# Reshaping a nanobody against FabG

The starting design is a 122-residue nanobody aimed at FabG, the 3-oxoacyl-(acyl-carrier-protein) reductase of fatty acid synthesis, here from Thermodesulfobacteriota.

Target sequence: MQFAGKAAIVTGGAKGLGKSFAAALAGRGCAVLIADVDGSELAKTRQEIVAAGGTCMCGKVDVTRSADTAAMVEQVLAAYGRLDILINNAGGSMGVPKVPVDEILEEDWDRVVNLNLKGTFLCTKAAVPVMKKQKSGKIVNLSSITARIGGELTPVQYVCSKGAISTLTRHVAQELGPFGINVNAIAPGITLTQRLEGMWTQRKTEEERNTYLARIPLGRLGTVDEITKAVVFLCSSDADYITGITLDVNGGMFSV

Starting nanobody: QVQLQESGGGLVQAGGSLRLSCAASGRTARFAVMGWFRQAPGKEREFVAAVIWSGGITYNADSVKGRFTISRDNAKNTVSLQMNSLKPEDTAVYYCAAEGNLYDNGGEFHYWGQGTQVTVSS

Backbone model:
Amino acid sequence: MQFAGKAAIVTGGAKGLGKSFAAALAGRGCAVLIADVDGSELAKTRQEIVAAGGTCMCGKVDVTRSADTAAMVEQVLAAYGRLDILINNAGGSMGVPKVPVDEILEEDWDRVVNLNLKGTFLCTKAAVPVMKKQKSGKIVNLSSITARIGGELTPVQYVCSKGAISTLTRHVAQELGPFGINVNAIAPGITLTQRLEGMWTQRKTEEERNTYLARIPLGRLGTVDEITKAVVFLCSSDADYITGITLDVNGGMFSV
Amino acid sequence: QVQLQESGGGLVQAGGSLRLSCAASGRTARFAVMGWFRQAPGKEREFVAAVIWSGGITYNADSVKGRFTISRDNAKNTVSLQMNSLKPEDTAVYYCAAEGNLYDNGGEFHYWGQGTQVTVSS
């Protein structure tokens, strides 16, 4: 199996993209810890992965708390003896609305920046000493197409945090390269997740095609599985010479 | 904070019409998507209709196509659902939903109303 003998942490792993990442790694022989704040969803996802023959454990983790991120790594070491892969997937806009920049509440700024940027930093900080000792590791961070082009209705703090994650990725990769550690990011476009089911699943007439689809050369939203394949690639030995990049996975909506 | 409130539910005879409305209140917000979901007793909540802020493009579930028409006023952050040719199987609690950031690839909408009952008698 591709990841036999490897151990991984997937943050935000209870559902959505993180669940898909964890299931894909576990299905390829990786021992996985899924980290999230939602204990009931963690238990459901662990049960599904184990029922499919995978190795999975849960950590109830708030990635904005350094004690939680430290304990998470200790848990993986105690159970699996090593840490090879960190996927910093925990993030999102936390339901913070897009408002004019002069009307942004500082608490909404702090919540989003802390979840996305500080959370990525704290998990990386906790994992790196282990990976340095091993002289090996793969870290995959979640950026966004909005870090490239913004988003018409995307909160400023979300865009800023995702842009900062791309910068953190590049800078930390330079530091960690001498230790045999790869650090990369994925920048997804709009992905056909559960909440979008029932929309965008049927072709519209030419007059009804929305502006989002018209801007995507492949003419459709990406699937959860398609984003997962890109993440799995960056976690694999096939990506050993790839570090410090943000890989755009968006159907051609944005390209450098 | 932002709150969604539905109105316009009630009891109606089969073949009749109702108009649901949903208003956002609280701080200034713009939504990429506003729409309607419904949940009948003992069933999963299901998608009914949605409208995209940009371009006004609408989506309808197959079960309501041709009978329900969604519209929105982006300036007022309101969405309406005109329900015609109502059937007993349309009986459900109807929920308004909204999402501000489609690039946040989460699995659930962030804003939900409390729901309004629609009952269609045969």

Its CDR3 loop reaches across the target from Gly92 and Ser93 to Ile190 and Arg195. CDR2 and nearby framework cover the target's Met199 and Trp200, while CDR1 rests against Pro97 and Leu153. Numbering runs sequentially along each chain and follows no antibody scheme.

Every structure and outcome here is a computed prediction, untested by experiment. Each candidate is compared with the parent, the best design up to that point.

## p.Leu102Val

The binder's Leu102, in CDR3, packs against target Ile190, and its backbone hydrogen-bonds to Arg195. I'd call p.Leu102Val a loser for predicted binding. Valine still touches Ile190, but the Arg195 bond disappears, as do several bonds from binder Asn101 and Asn105. A shorter side chain that branches near the backbone probably seats the loop less well.

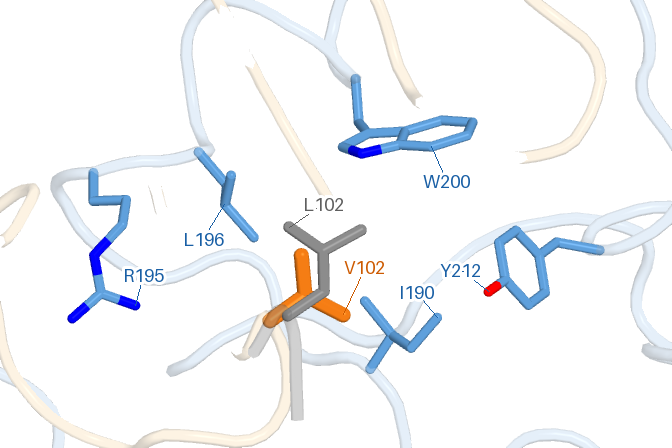
p.Leu102Val near Ile190 and Arg195, with the old side chain in gray, the new one in orange and target residues in blue. Dashes in these pictures mark polar contacts in a single prediction; the description keeps to bonds found in a majority of the models.

## p.Leu102Met

The same leucine, lying against target Ile190, becomes a flexible, unbranched methionine. With p.Leu102Met, the predicted verdict is severe impairment. No reliable pose emerges, which suggests that being hydrophobic is not enough here.

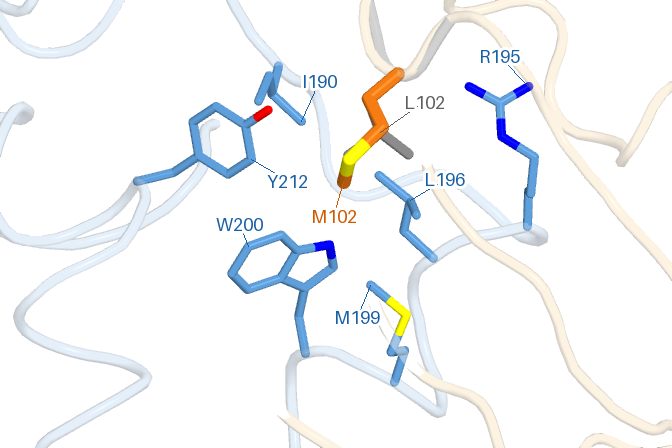
p.Leu102Met with target Ile190, Arg195 and Met199.

## p.Leu102Ile

Consider p.Leu102Ile, which keeps the size of the side chain facing target Ile190 but moves its branch. Predicted affinity is lower than the parent's, and the binder's placement is uncertain. Since size is unchanged, leucine's shape seems to matter.

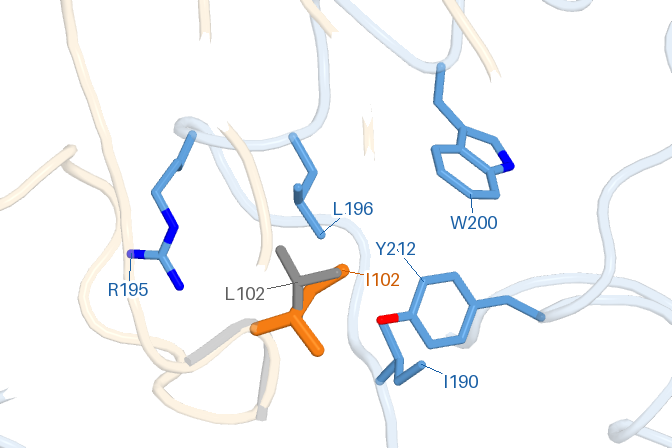
p.Leu102Ile with target Ile190, Leu196 and Trp200.

## p.Tyr103Thr

The binder's Tyr103 packs against target Ile145, Thr146 and Ile190, with a backbone hydrogen bond to Tyr158. Think of p.Tyr103Thr as a major downgrade to modelled binding. There is no trustworthy pose to inspect, but threonine is probably too small to fill the ring's space.

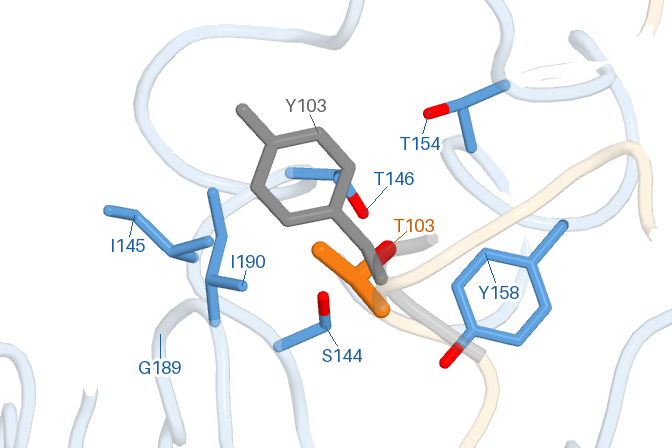
p.Tyr103Thr with target Ile145, Thr146, Tyr158 and Ile190.

## p.Gly106Pro

Gly106 of CDR3 uses its backbone to hydrogen-bond with target Thr193 and Arg195. After p.Gly106Pro, predicted binding deteriorates sharply, with no dependable pose. Proline lacks an amide hydrogen and restricts the backbone, either of which could disrupt this turn.

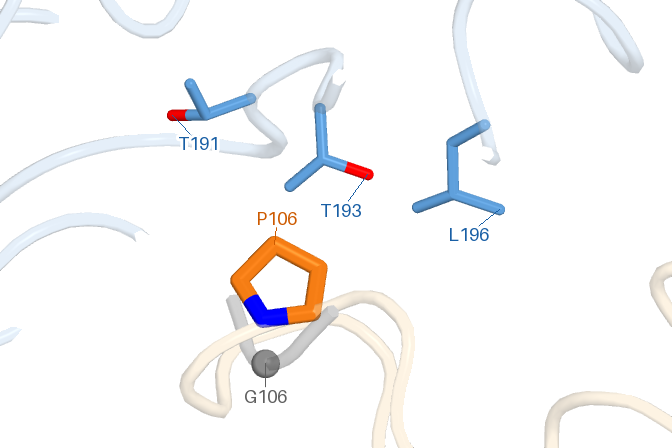
p.Gly106Pro with target Thr191, Thr193 and Leu196.

## p.Tyr59Glu

Over in CDR2, Tyr59 lies against target Met199 and Lys204 and hydrogen-bonds to Trp200. I'd call p.Tyr59Glu a winner for predicted binding, and it becomes the parent.

Glutamate packs against Met199 and Trp200 and forms a salt bridge with Lys204. That charge pairing is a plausible reason, although the whole pose also shifts. Binder Glu44 gains a salt bridge with target Lys44, while binder Thr58 loses its backbone bond to Lys204.

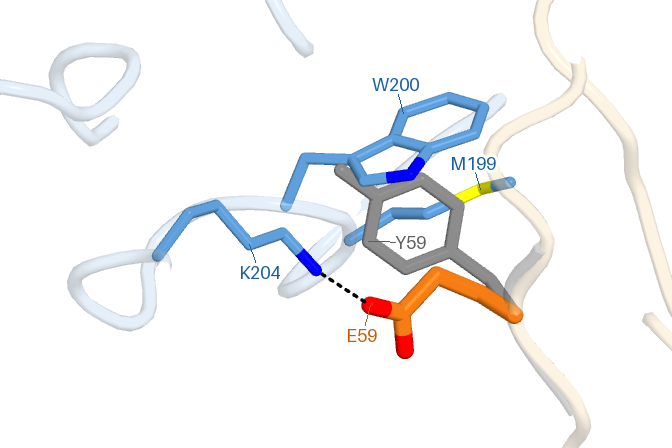
p.Tyr59Glu with target Met199, Trp200 and Lys204, the old binder overlaid on the new pose.

## p.Asp104Gly

In this parent, CDR3's Asp104 touches target Gly92, hydrogen-bonds to both the backbone and side chain of Ser93, and makes a backbone bond to Thr191. If p.Asp104Gly is introduced, the computed verdict is heavy impairment. The model finds no convincing pose, probably because glycine removes the carboxylate that holds Ser93.

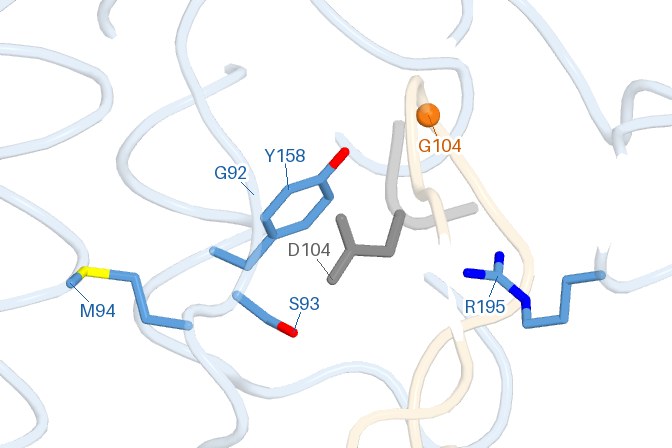
p.Asp104Gly with target Gly92, Ser93 and Arg195.

## p.Leu102Tyr

Consider p.Leu102Tyr, at a binder leucine that still packs on target Ile190 and now shares a backbone hydrogen bond with Thr191. Predicted affinity falls far below the parent's, and the pose is unresolved. The ring may be too bulky, consistent with a space that fits leucine closely.

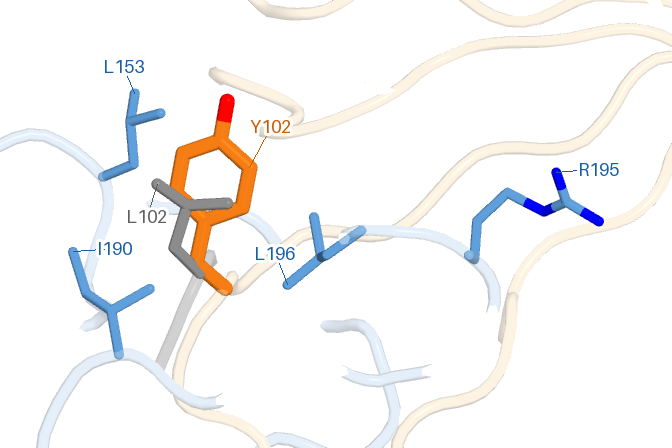
p.Leu102Tyr with target Leu153, Ile190 and Arg195.

## p.Asn101Ile

The binder's Asn101 hydrogen-bonds to target Thr154 and rests against Pro155. Think of p.Asn101Ile as a steep downgrade to expected binding. No firm placement results. Isoleucine's side chain cannot hydrogen-bond, and its branching may also strain the loop.

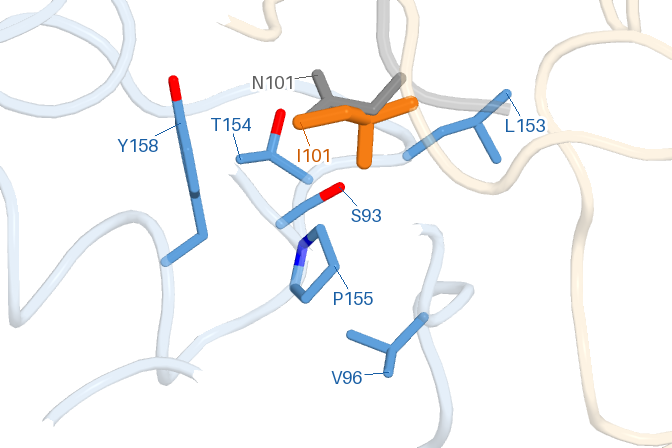
p.Asn101Ile with target Ser93, Thr154 and Pro155.

## p.Asp104Thr

Here threonine replaces the binder aspartate that bonds to target Ser93 and touches Gly92. Modelled binding after p.Asp104Thr deteriorates greatly, again without a credible pose. Taken with the glycine result, this suggests that the site needs aspartate's charge or geometry, which a hydroxyl cannot supply.

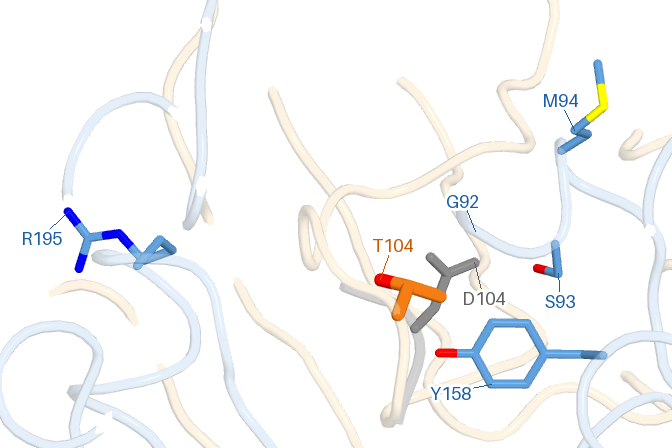
p.Asp104Thr with target Gly92, Ser93 and Tyr158.

## p.Ser54Phe

Ser54 in CDR2 only grazes target Tyr212. I'd call p.Ser54Phe a loser for computed binding. The ring reaches target Glu152, but the pose shifts, and binder Glu59 loses its packing on Trp200 and Asn101 its bond to Thr154. A hydrophobic ring beside an acidic residue may be poor compensation.

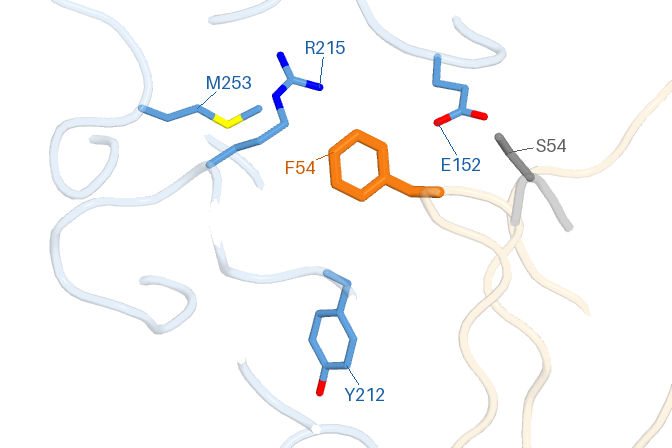
p.Ser54Phe with target Glu152 and Tyr212, the old binder overlaid on the new pose.

## p.Asn105Tyr

In the current parent, CDR3's Asn105 only brushes its target neighbors, including Leu17, Tyr158 and Thr191. With p.Asn105Tyr, the predicted verdict is impairment.

Tyrosine packs against target Leu17, Pro188 and Thr191 and hydrogen-bonds to the backbones of Pro188 and Gly189. Yet binder Asn101 and Leu102 lose their bonds to Thr154 and Thr191, respectively. Accommodating the ring may cost the loop more than it gains.

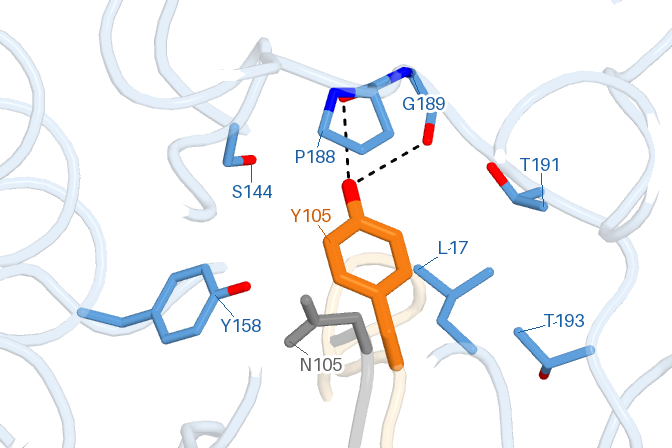
p.Asn105Tyr with target Leu17, Pro188, Gly189 and Thr191.

## p.Val33Pro

Consider p.Val33Pro, at a CDR1 valine that packs against target Trp200. Predicted affinity drops steeply, and no pose can be trusted. Proline may distort the nanobody's backbone where the loop enters a strand.

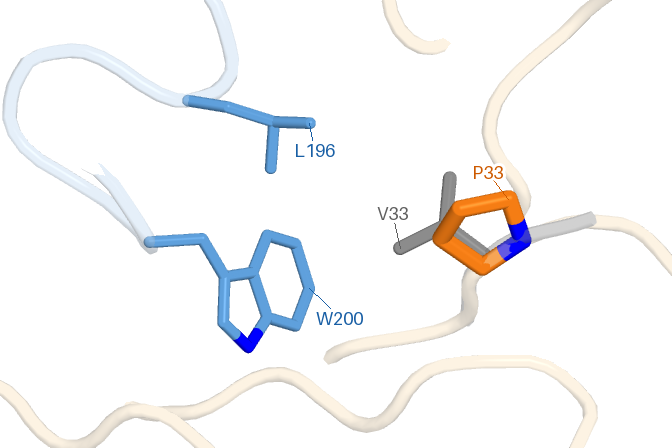
p.Val33Pro with target Leu196 and Trp200, the variant overlaid on the earlier pose.

## p.His110Asn

Near the end of CDR3, His110 lies against target Gly95. Think of p.His110Asn as a downgrade to modelled binding. Asparagine keeps that contact, but the pose moves. CDR1 gains contacts, while binder Phe47 and Glu59 lose their packing on target Met199 and Trp200, respectively. The local contacts do not explain the result.

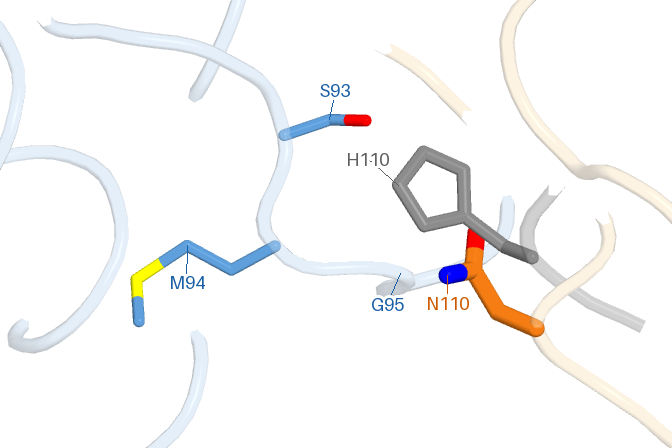
p.His110Asn with target Ser93, Met94 and Gly95.

## p.Gly107Asp

The binder's Gly107 makes only glancing contact with target Thr193, Gln194 and Arg195. After p.Gly107Asp, predicted binding improves greatly, and this candidate becomes the parent, with Glu59 retained.

Aspartate packs against target Gly16, and its backbone hydrogen-bonds to that of Arg195. The pose shifts, bringing binder Thr28 to target Glu103 and Ala29 to Pro97, though the Glu44 salt bridge and bonds from Asn101 and Leu102 are lost. Aspartate may steady the turn and suit the positive charge of nearby target Lys15 and Arg195, although it forms no salt bridge itself.

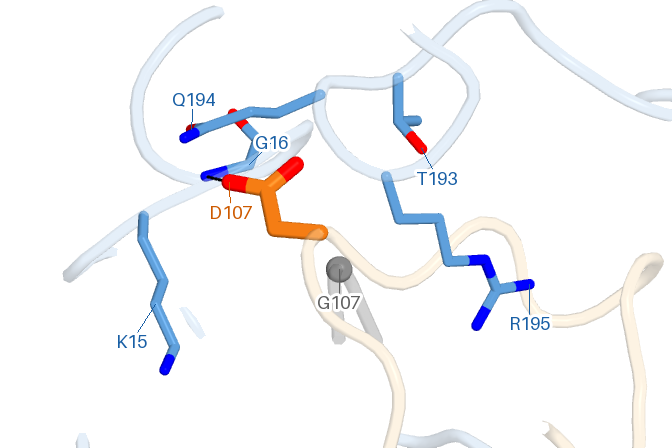
p.Gly107Asp with target Lys15, Gly16 and Arg195.

## p.Tyr103Phe

The binder's Tyr103 now packs against target Ile145, Thr146, Gly151 and Ile190, with its backbone bonded to Tyr158. I'd call p.Tyr103Phe a loser for predicted binding.

Phenylalanine keeps most of these contacts, trading Gly151 for Tyr212. Farther away, binder Glu59 loses its hydrogen bond to Trp200 and its salt bridge to Lys204. The hydroxyl may help position the ring, and through it the whole binder.

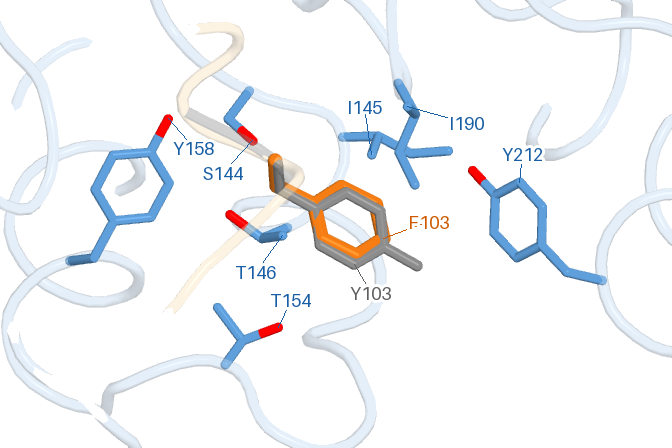
p.Tyr103Phe with target Ile145, Thr146, Ile190 and Tyr212.

## The resulting design

The best design carries p.Tyr59Glu and p.Gly107Asp. Its predicted binding is far better than the starting design's, and its interface is modelled with confidence.

Final nanobody: QVQLQESGGGLVQAGGSLRLSCAASGRTARFAVMGWFRQAPGKEREFVAAVIWSGGITENADSVKGRFTISRDNAKNTVSLQMNSLKPEDTAVYYCAAEGNLYDNGDEFHYWGQGTQVTVSS

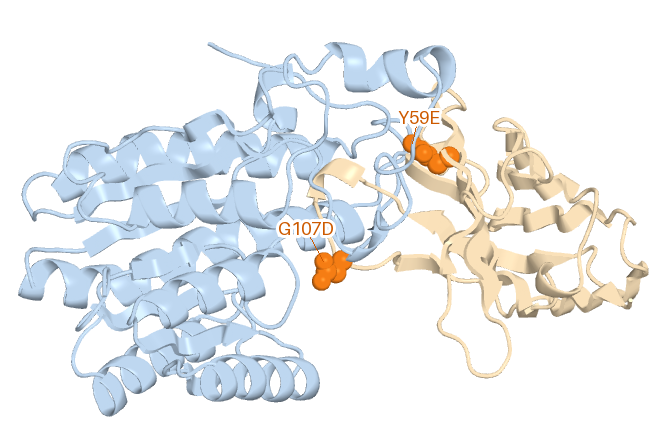
The whole final complex, with the target in pale blue, the binder in pale orange and the changed side chains as orange spheres.

## What FabG wants from a binder

The predictions favor a closely fitted CDR3. That means leucine at binder position 102 against target Ile190, tyrosine at 103 against Ile145 and Thr146, and aspartate at 104 bonding to Ser93. Around this core, they prefer asparagine at 101 and 105, glycine at 106 and histidine at 110 over the replacements tried.

They also favor acidic side chains at two binder positions: glutamate at 59, which pairs with target Lys204 beside the hydrophobic Met199 and Trp200, and aspartate at 107, next to target Gly16 and Arg195.

The changes to avoid, on these predictions, are proline at binder positions 33 or 106, large rings at 54 or 105, and even conservative swaps at 102 and 103. New contacts at one residue appear to help only when the rest of the interface stays well seated.